# A nanobody against a bacterial core-binding domain

The target, from a bacterial core-binding (CB) domain-containing protein: MLTIRKVSSKIGSKLNKMGKRDVRSHRFIFWDRPSFRDMSSHDFRRYVEELRQKGRRDELARIVRRFVQWGSATEGVTLFRAEEIKEALEQIRRSSRSLQFCDPVRLRAWEKAAEYAKRFHRR

The starting nanobody (VHH): EVQLVESGGGLVQPGGSLRLSCVGSGRTINSYYVGWYRQAPGQEPEFLARISPRGSTTYADSVKGRFTISRDLAKSTVYLQMDYLKPEDTAVYYCNAFDEETFDAAWGQGTQVTVSS

This is the structural model for those sequences.
Amino acid sequence: MLTIRKVSSKIGSKLNKMGKRDVRSHRFIFWDRPSFRDMSSHDFRRYVEELRQKGRRDELARIVRRFVQWGSATEGVTLFRAEEIKEALEQIRRSSRSLQFCDPVRLRAWEKAAEYAKRFHRR
Amino acid sequence: EVQLVESGGGLVQPGGSLRLSCVGSGRTINSYYVGWYRQAPGQEPEFLARISPRGSTTYADSVKGRFTISRDLAKSTVYLQMDYLKPEDTAVYYCNAFDEETFDAAWGQGTQVTVSS
């Protein structure tokens, strides 16, 4: 088991690397939204922020759930607020369609991603 | 950062077989959970199979007995052997890799499988 100091160092290093990564998941996890396939990382980040600013909460929630289901947790940390990720996790756990999400490995990873998002977006 | 490339898709007659490959680069995929998913047009993706870092496998009921996931650790490659293919198996097939410890994760860009009757 890693010491507390080693775990903290790993978390800090991971957050630094996450800030430098391009988002790519949106290009292939939104089968019902072909326009996302051509969006750059920058354009997709802007789109997510626009949904948040305009109060389009239902669509934002659908995007976050899609990332939890199929996307990269690393990318999700840079795109979404911790509370948005936690809400998506709760909704998935309560879903009768949880068979597609009955992978405790992914759910555990996204719980950790929510904690990283809290630290990543602190300003 | 792991990068994934799927290959092995194509056109096949009903009853035929295909073997898909998912090659990891940038980093070996040996420490990853690697899964196969498929998506037909207008439908949600479907989980098919997963292999853990320790080699244990899980299958969706819909493909159990016809599909086999396996890996070659030396080549950083995960395979999906698909036998007795049916027209309803027509879809884009994706591999996904996930490392629970590092949060490193990736999707491939997909490979088309078409089973024509």

The site was mostly helical. The nanobody's framework lay against target Trp31 and Trp70, while its CDR3 loop ran along target Val105, Arg108, Ala109, Lys112 and Tyr116. Residues are numbered sequentially along each chain, without an antibody scheme. All structures and outcomes here are model predictions, untested by experiment. Each variant was built on, and compared with, the best design so far, called the baseline.

## CDR3 and the helical face

The predicted binding call for D104E was a loss. The binder's Asp104, in CDR3, had only grazed target Thr74, and with the longer glutamate the complex could not be placed reliably. So faint a contact did not explain the loss, and the starting design remained the baseline.

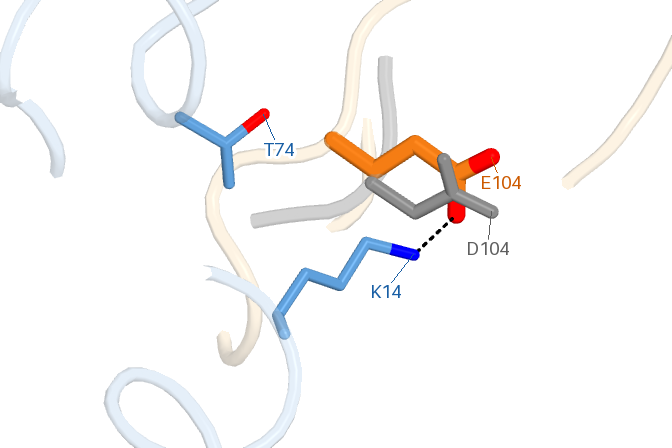
D104E beside target Lys14 and Thr74, with the old side chain gray, the new one orange and target residues blue. Throughout, dashed lines are the polar contacts of just the one model drawn; the text counts only contacts that most of the models share.

R54K, F98I and E100L came next, and together they improved predicted binding. Binder position 54, in CDR2, made no lasting contact either way. In CDR3, Phe98 had rested on target Val105 and Ala109, whereas Ile98 met Val105 and Arg106. Leu100 gave up the glutamate's salt bridge to target Arg108 and packed on Val105 and Ala109. Covering these nonpolar side chains may have been worth more than the charge pair, though the changes could not be credited separately. All three entered the baseline.

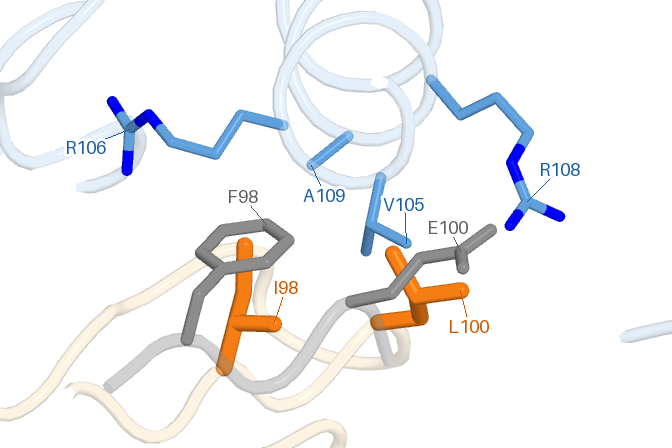
E100L and F98I with target Val105, Arg106, Arg108 and Ala109.

Incorporating A105N left predicted affinity about the same. The binder's Ala105 had no persistent partner in this baseline. Asparagine hydrogen-bonded to target Arg106 and the backbone of Trp70 and Gly71, but binder Phe103 lost its packing on target Ala109 and Ala113. The gains and losses may have cancelled, and the change was not kept.

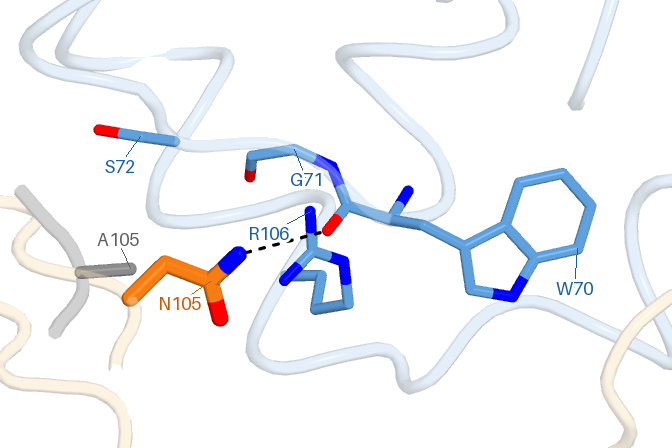
A105N with target Trp70, Gly71, Ser72 and Arg106.

In the variant combining Y33P, E101A and D104Q, the modelled interaction was greatly weakened. Binder Tyr33, in CDR1, had packed on target Val105, Glu101 had touched target Leu2, and Asp104 had brushed target Lys14 and Thr74. No dependable binding mode remained. Losing an aromatic ring and two negative charges against a basic target could each have contributed, and the baseline stood.

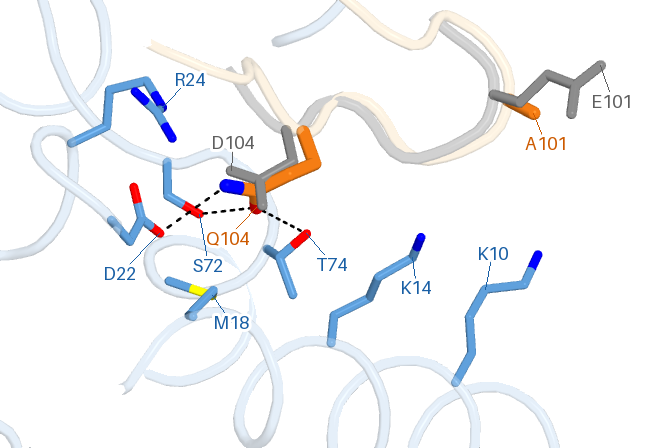
D104Q and E101A amid target residues including Lys10, Lys14, Ser72 and Thr74.

## The middle of CDR3

For F103L, the predicted binding outlook was positive. The binder's Phe103 had contacted target Ile11, Ala73, Ala109, Lys112 and Ala113. Leucine kept the last three and added Tyr116. Small alanines and the hydrocarbon stem of a lysine make a nonpolar surface, which a flexible, branched side chain probably fitted better than a rigid ring. Leu103 joined the baseline.

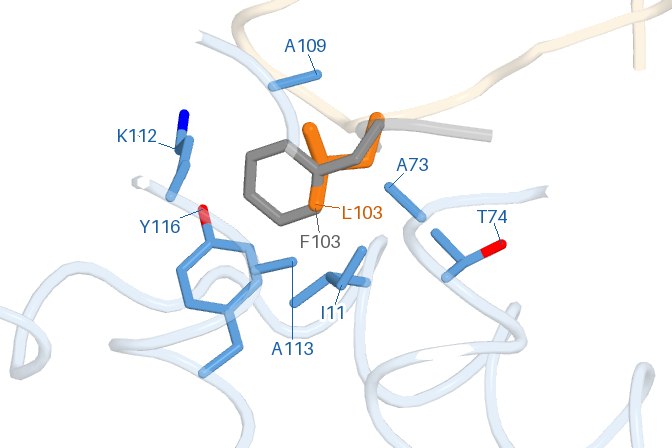
F103L with target residues including Ala73, Ala109, Lys112, Ala113 and Tyr116.

Against that baseline, the variant with L100E, L103F and D104E lost on predicted affinity. Binder Leu100 had packed on target Val105, Arg108 and Ala109, with a backbone hydrogen bond to Lys112, but glutamate only skimmed Arg108 and Lys112. Phe103 spread onto target Ala73 and Thr74, and Glu104 did not retain the aspartate's salt bridge to target Lys14. A framework salt bridge from binder Glu44 to target Arg97 also disappeared. No single cause could be assigned, and the variant was dropped.

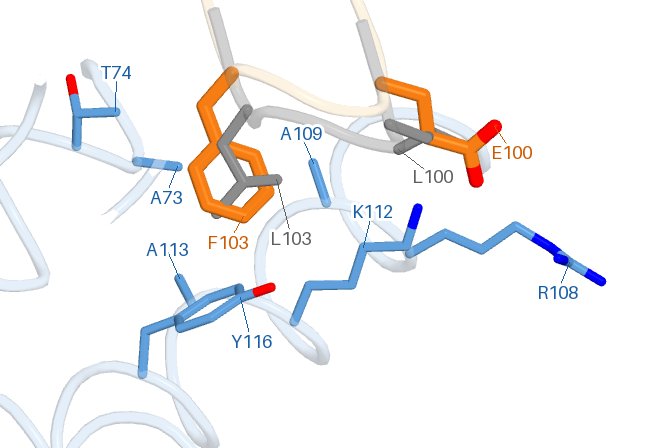
L103F and L100E with target residues including Ala73, Arg108, Ala109 and Lys112.

The computed call for D104E alone, on this same baseline, was a gain. The salt bridge to target Lys14 was lost, and binder Glu104 found no regular partner. Elsewhere, binder Phe47 gained packing on target Pro104, and binder Leu103 on target Ala73, so the benefit may have been indirect. The same change had fared worse in the starting design, which suggested that its effect depended on the surrounding loop. Glu104 was carried forward.

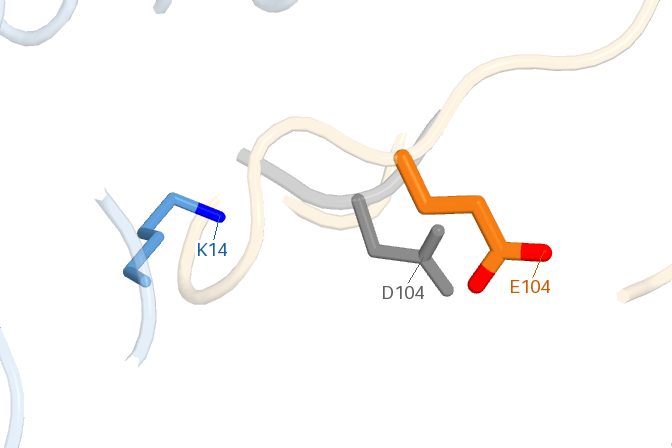
D104E beside target Lys14.

## The flanks of CDR3 and nearby CDR1

With I98D, E101P and T102D together, predicted binding worsened. Binder Ile98 had packed on target Val105 and Arg106, whereas aspartate hydrogen-bonded to Thr74 and the backbone of Ala73. Pro101 lost the glutamate's salt bridge to target Lys10, and Asp102 lacked even the threonine's light contacts. The nanobody shifted, taking its Tyr37 away from target Asp103 and bringing its Arg50 near the like-charged target Arg106. The new hydrogen bonds apparently did not repay this disruption, so the baseline was retained.

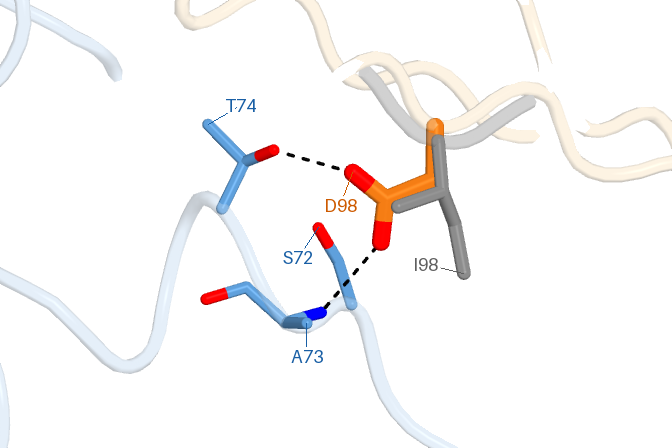
I98D with target Ser72, Ala73 and Thr74, the old binder laid onto the new pose.

Incorporating Y33K, I98Y and E101D sharply reduced predicted affinity. Binder Tyr33 and Ile98 had both leaned on target Val105, and binder Glu101 had paired with target Lys10. The variant had no well-defined position on the target. A charged lysine and a bulky tyrosine may have been poor neighbors for the valine, though neither was tested alone. None of the changes was kept.

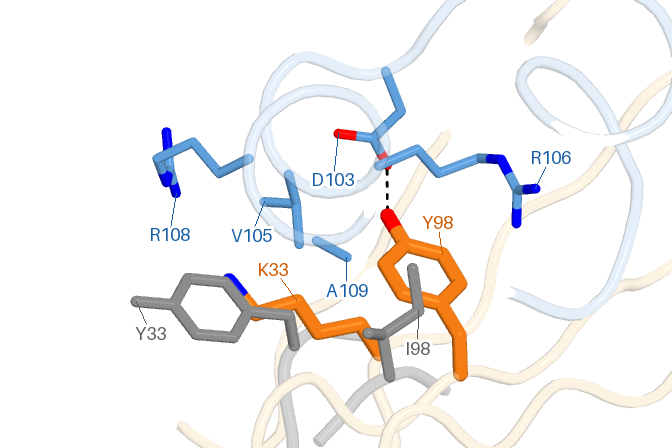
I98Y and Y33K with target Asp103, Val105, Arg106, Arg108 and Ala109.

In the A105S variant, the modelled interaction was strengthened. Where the binder's alanine had made no consistent contact, serine just reached target Ser72, while binder Tyr37 stopped packing on target Asp103. A small hydroxyl plausibly suited this polar spot, but the contacts hardly accounted for the gain. Ser105 entered the baseline.

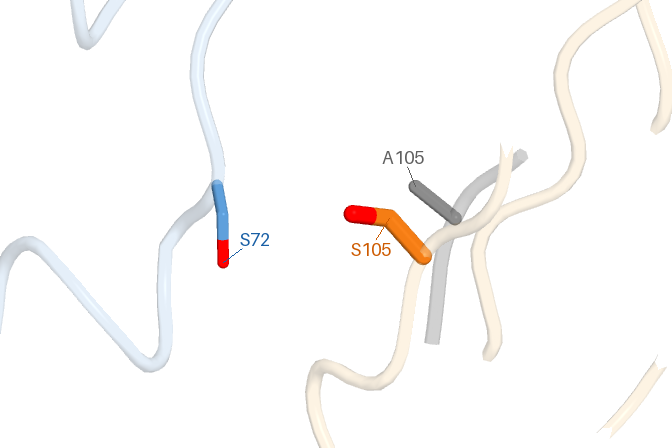
A105S beside target Ser72.

The predicted outlook for N96T, at the base of CDR3, was favorable. Binder Asn96 had grazed target Arg106, and threonine had no steady partner. Binder Tyr37 gained a hydrogen bond to the backbone of target Asp103, while binder Glu1 lost its salt bridge to target Arg21 and binder Arg50 came off target Val105. Threonine favors strand conformations and may have helped by supporting the loop. It was carried forward.

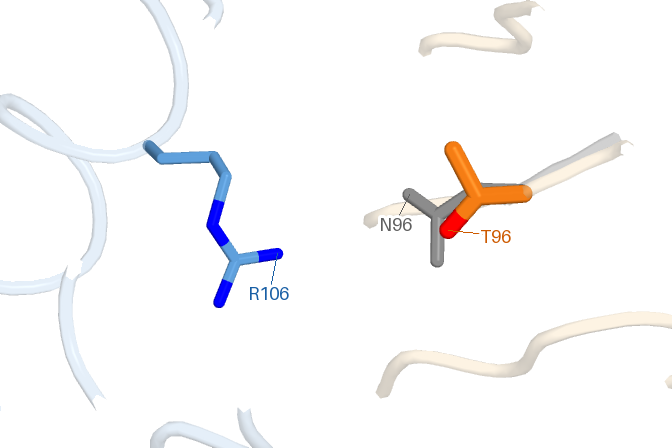
N96T beside target Arg106.

## The surface around target Ala109

Against the baseline, L103H lost heavily on predicted affinity. Binder Leu103 had nestled among target Ala73, Ala109, Lys112, Ala113 and Tyr116, and with histidine no reliable complex emerged. Burying a polar ring on this largely nonpolar surface was probably costly. Leucine stayed.

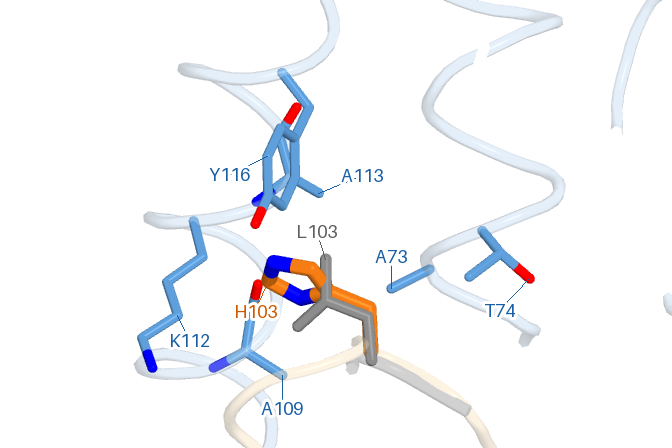
L103H with target residues including Ala73, Ala109, Ala113 and Tyr116, the variant laid onto the earlier design's pose.

The computed call for S52T, I98F and L103F together was a large loss. Binder position 52, in CDR2, had no stable contact before or after. Phe98 packed on target Val105 and Arg106, which isoleucine now only brushed, and Phe103 extended to target Thr74 and Val77. Binder Leu100, however, lost its hold on target Val105. Two added rings may have crowded the loop, and the baseline was unchanged.

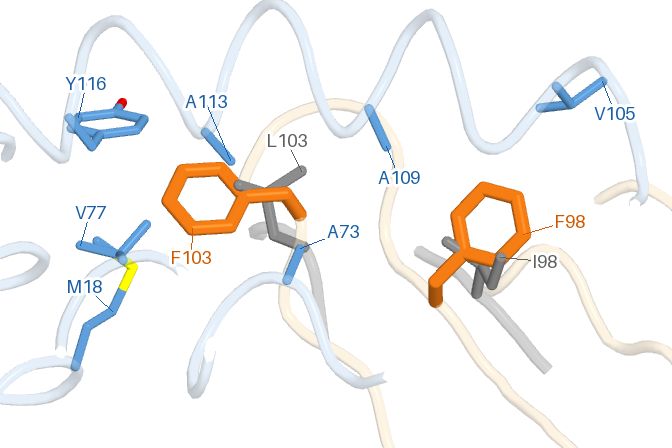
L103F and I98F with target residues including Ala73, Val77, Val105, Ala109 and Tyr116.

When L103F was made alone, predicted binding worsened. The ring kept all of the leucine's partners and added target Met18, Thr74 and Val77. Touching more of the target thus brought no advantage, perhaps because the ring fitted less comfortably. The result agreed with the earlier gain from the reverse change, and Leu103 was retained.

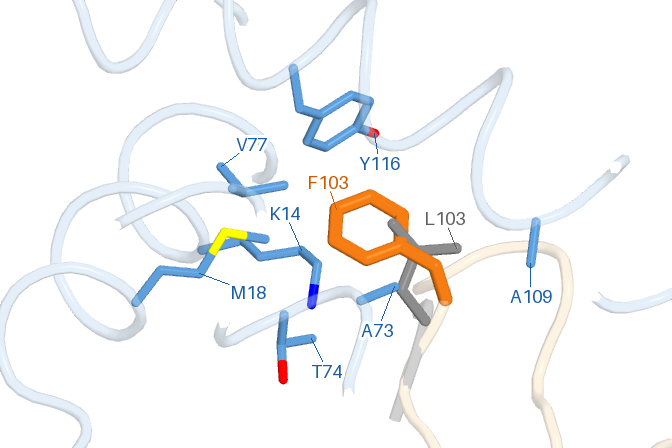
L103F with target residues including Met18, Ala73, Thr74, Val77 and Tyr116.

Incorporating L103G greatly reduced predicted affinity. Without a side chain, the binder residue only skimmed target Ala73, Thr74, Ala109 and Lys112. The nanobody moved, and although it gained some contacts, its framework residues Tyr37, Glu46 and Phe47 lost ties to target Asp103, Phe101 and Cys102, respectively. Leucine appeared to anchor the wider interface, and it stayed.

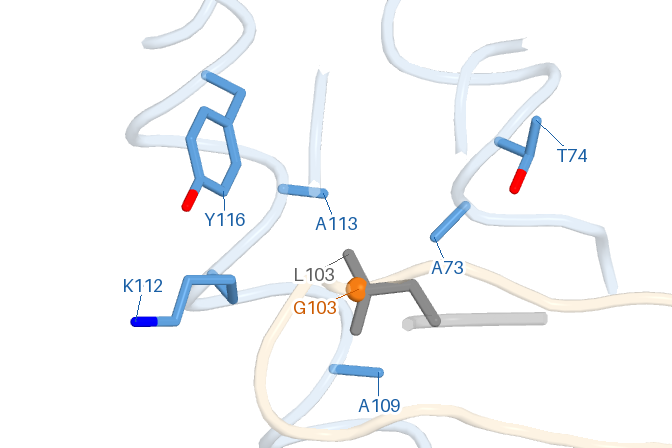
L103G with target Ala73, Thr74, Ala109, Lys112, Ala113 and Tyr116.

In the L100E variant, the modelled interaction was weakened. The binder's glutamate formed a salt bridge with target Arg108 and kept the backbone hydrogen bond to Lys112, but gave up leucine's packing on Val105 and Ala109. This single change suggested that nonpolar coverage mattered more here than charge pairing, and it was not kept.

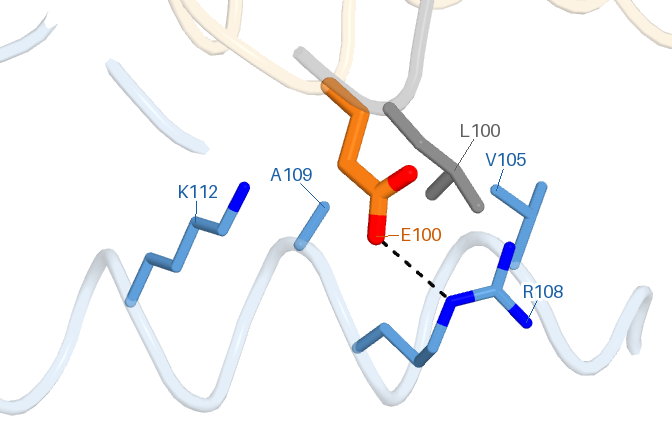
L100E with target Val105, Arg108, Ala109 and Lys112.

## The whole interface

The best design carried R54K, N96T, F98I, E100L, F103L, D104E and A105S. It was predicted to bind far better than the start, with a confidently modelled interface.

Its sequence: EVQLVESGGGLVQPGGSLRLSCVGSGRTINSYYVGWYRQAPGQEPEFLARISPKGSTTYADSVKGRFTISRDLAKSTVYLQMDYLKPEDTAVYYCTAIDLETLESAWGQGTQVTVSS

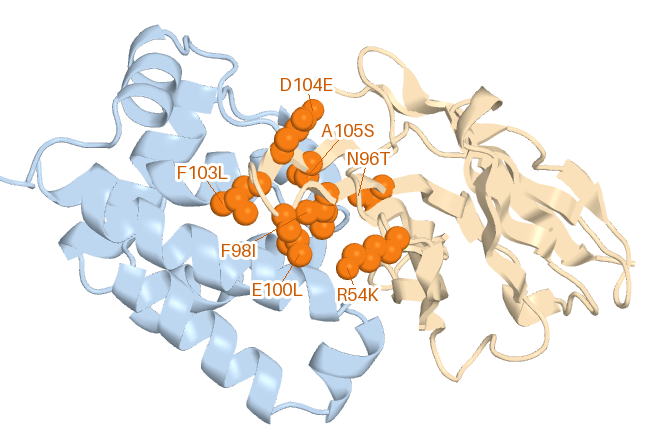
The final complex, with the target pale blue, the binder pale orange and side chains that differ from the start as orange spheres.

The predictions favored two medium-sized aliphatic anchors in CDR3. Binder Leu103 filled the surface formed by target Ala73, Ala109, Lys112, Ala113 and Tyr116, and binder Leu100 covered target Val105, Arg108 and Ala109. Around them, threonine at 96, serine at 105 and, in this loop context, glutamate at 104 were preferred despite little direct contact.

The rest of the modelled interface lay mostly in the framework. Binder Tyr37, Glu44, Pro45 and Trp107 surrounded target Trp70, and binder Glu46 and Phe47 met target Phe101 to Asp103. Salt bridges joined binder Glu44 to target Arg97 and, from CDR2, binder Arg50 to target Asp103. These positions were never varied, so their side-chain requirements remained untested.

The predictions argued against phenylalanine, histidine or glycine at binder position 103, and against trading Leu100 for a salt bridge. More tentatively, since these changes came only in groups, they discouraged replacing binder Tyr33, which packed on target Val105, or putting a charged or aromatic residue at 98. Above all, they favored a close nonpolar fit around target Ala109 over added bulk or charge.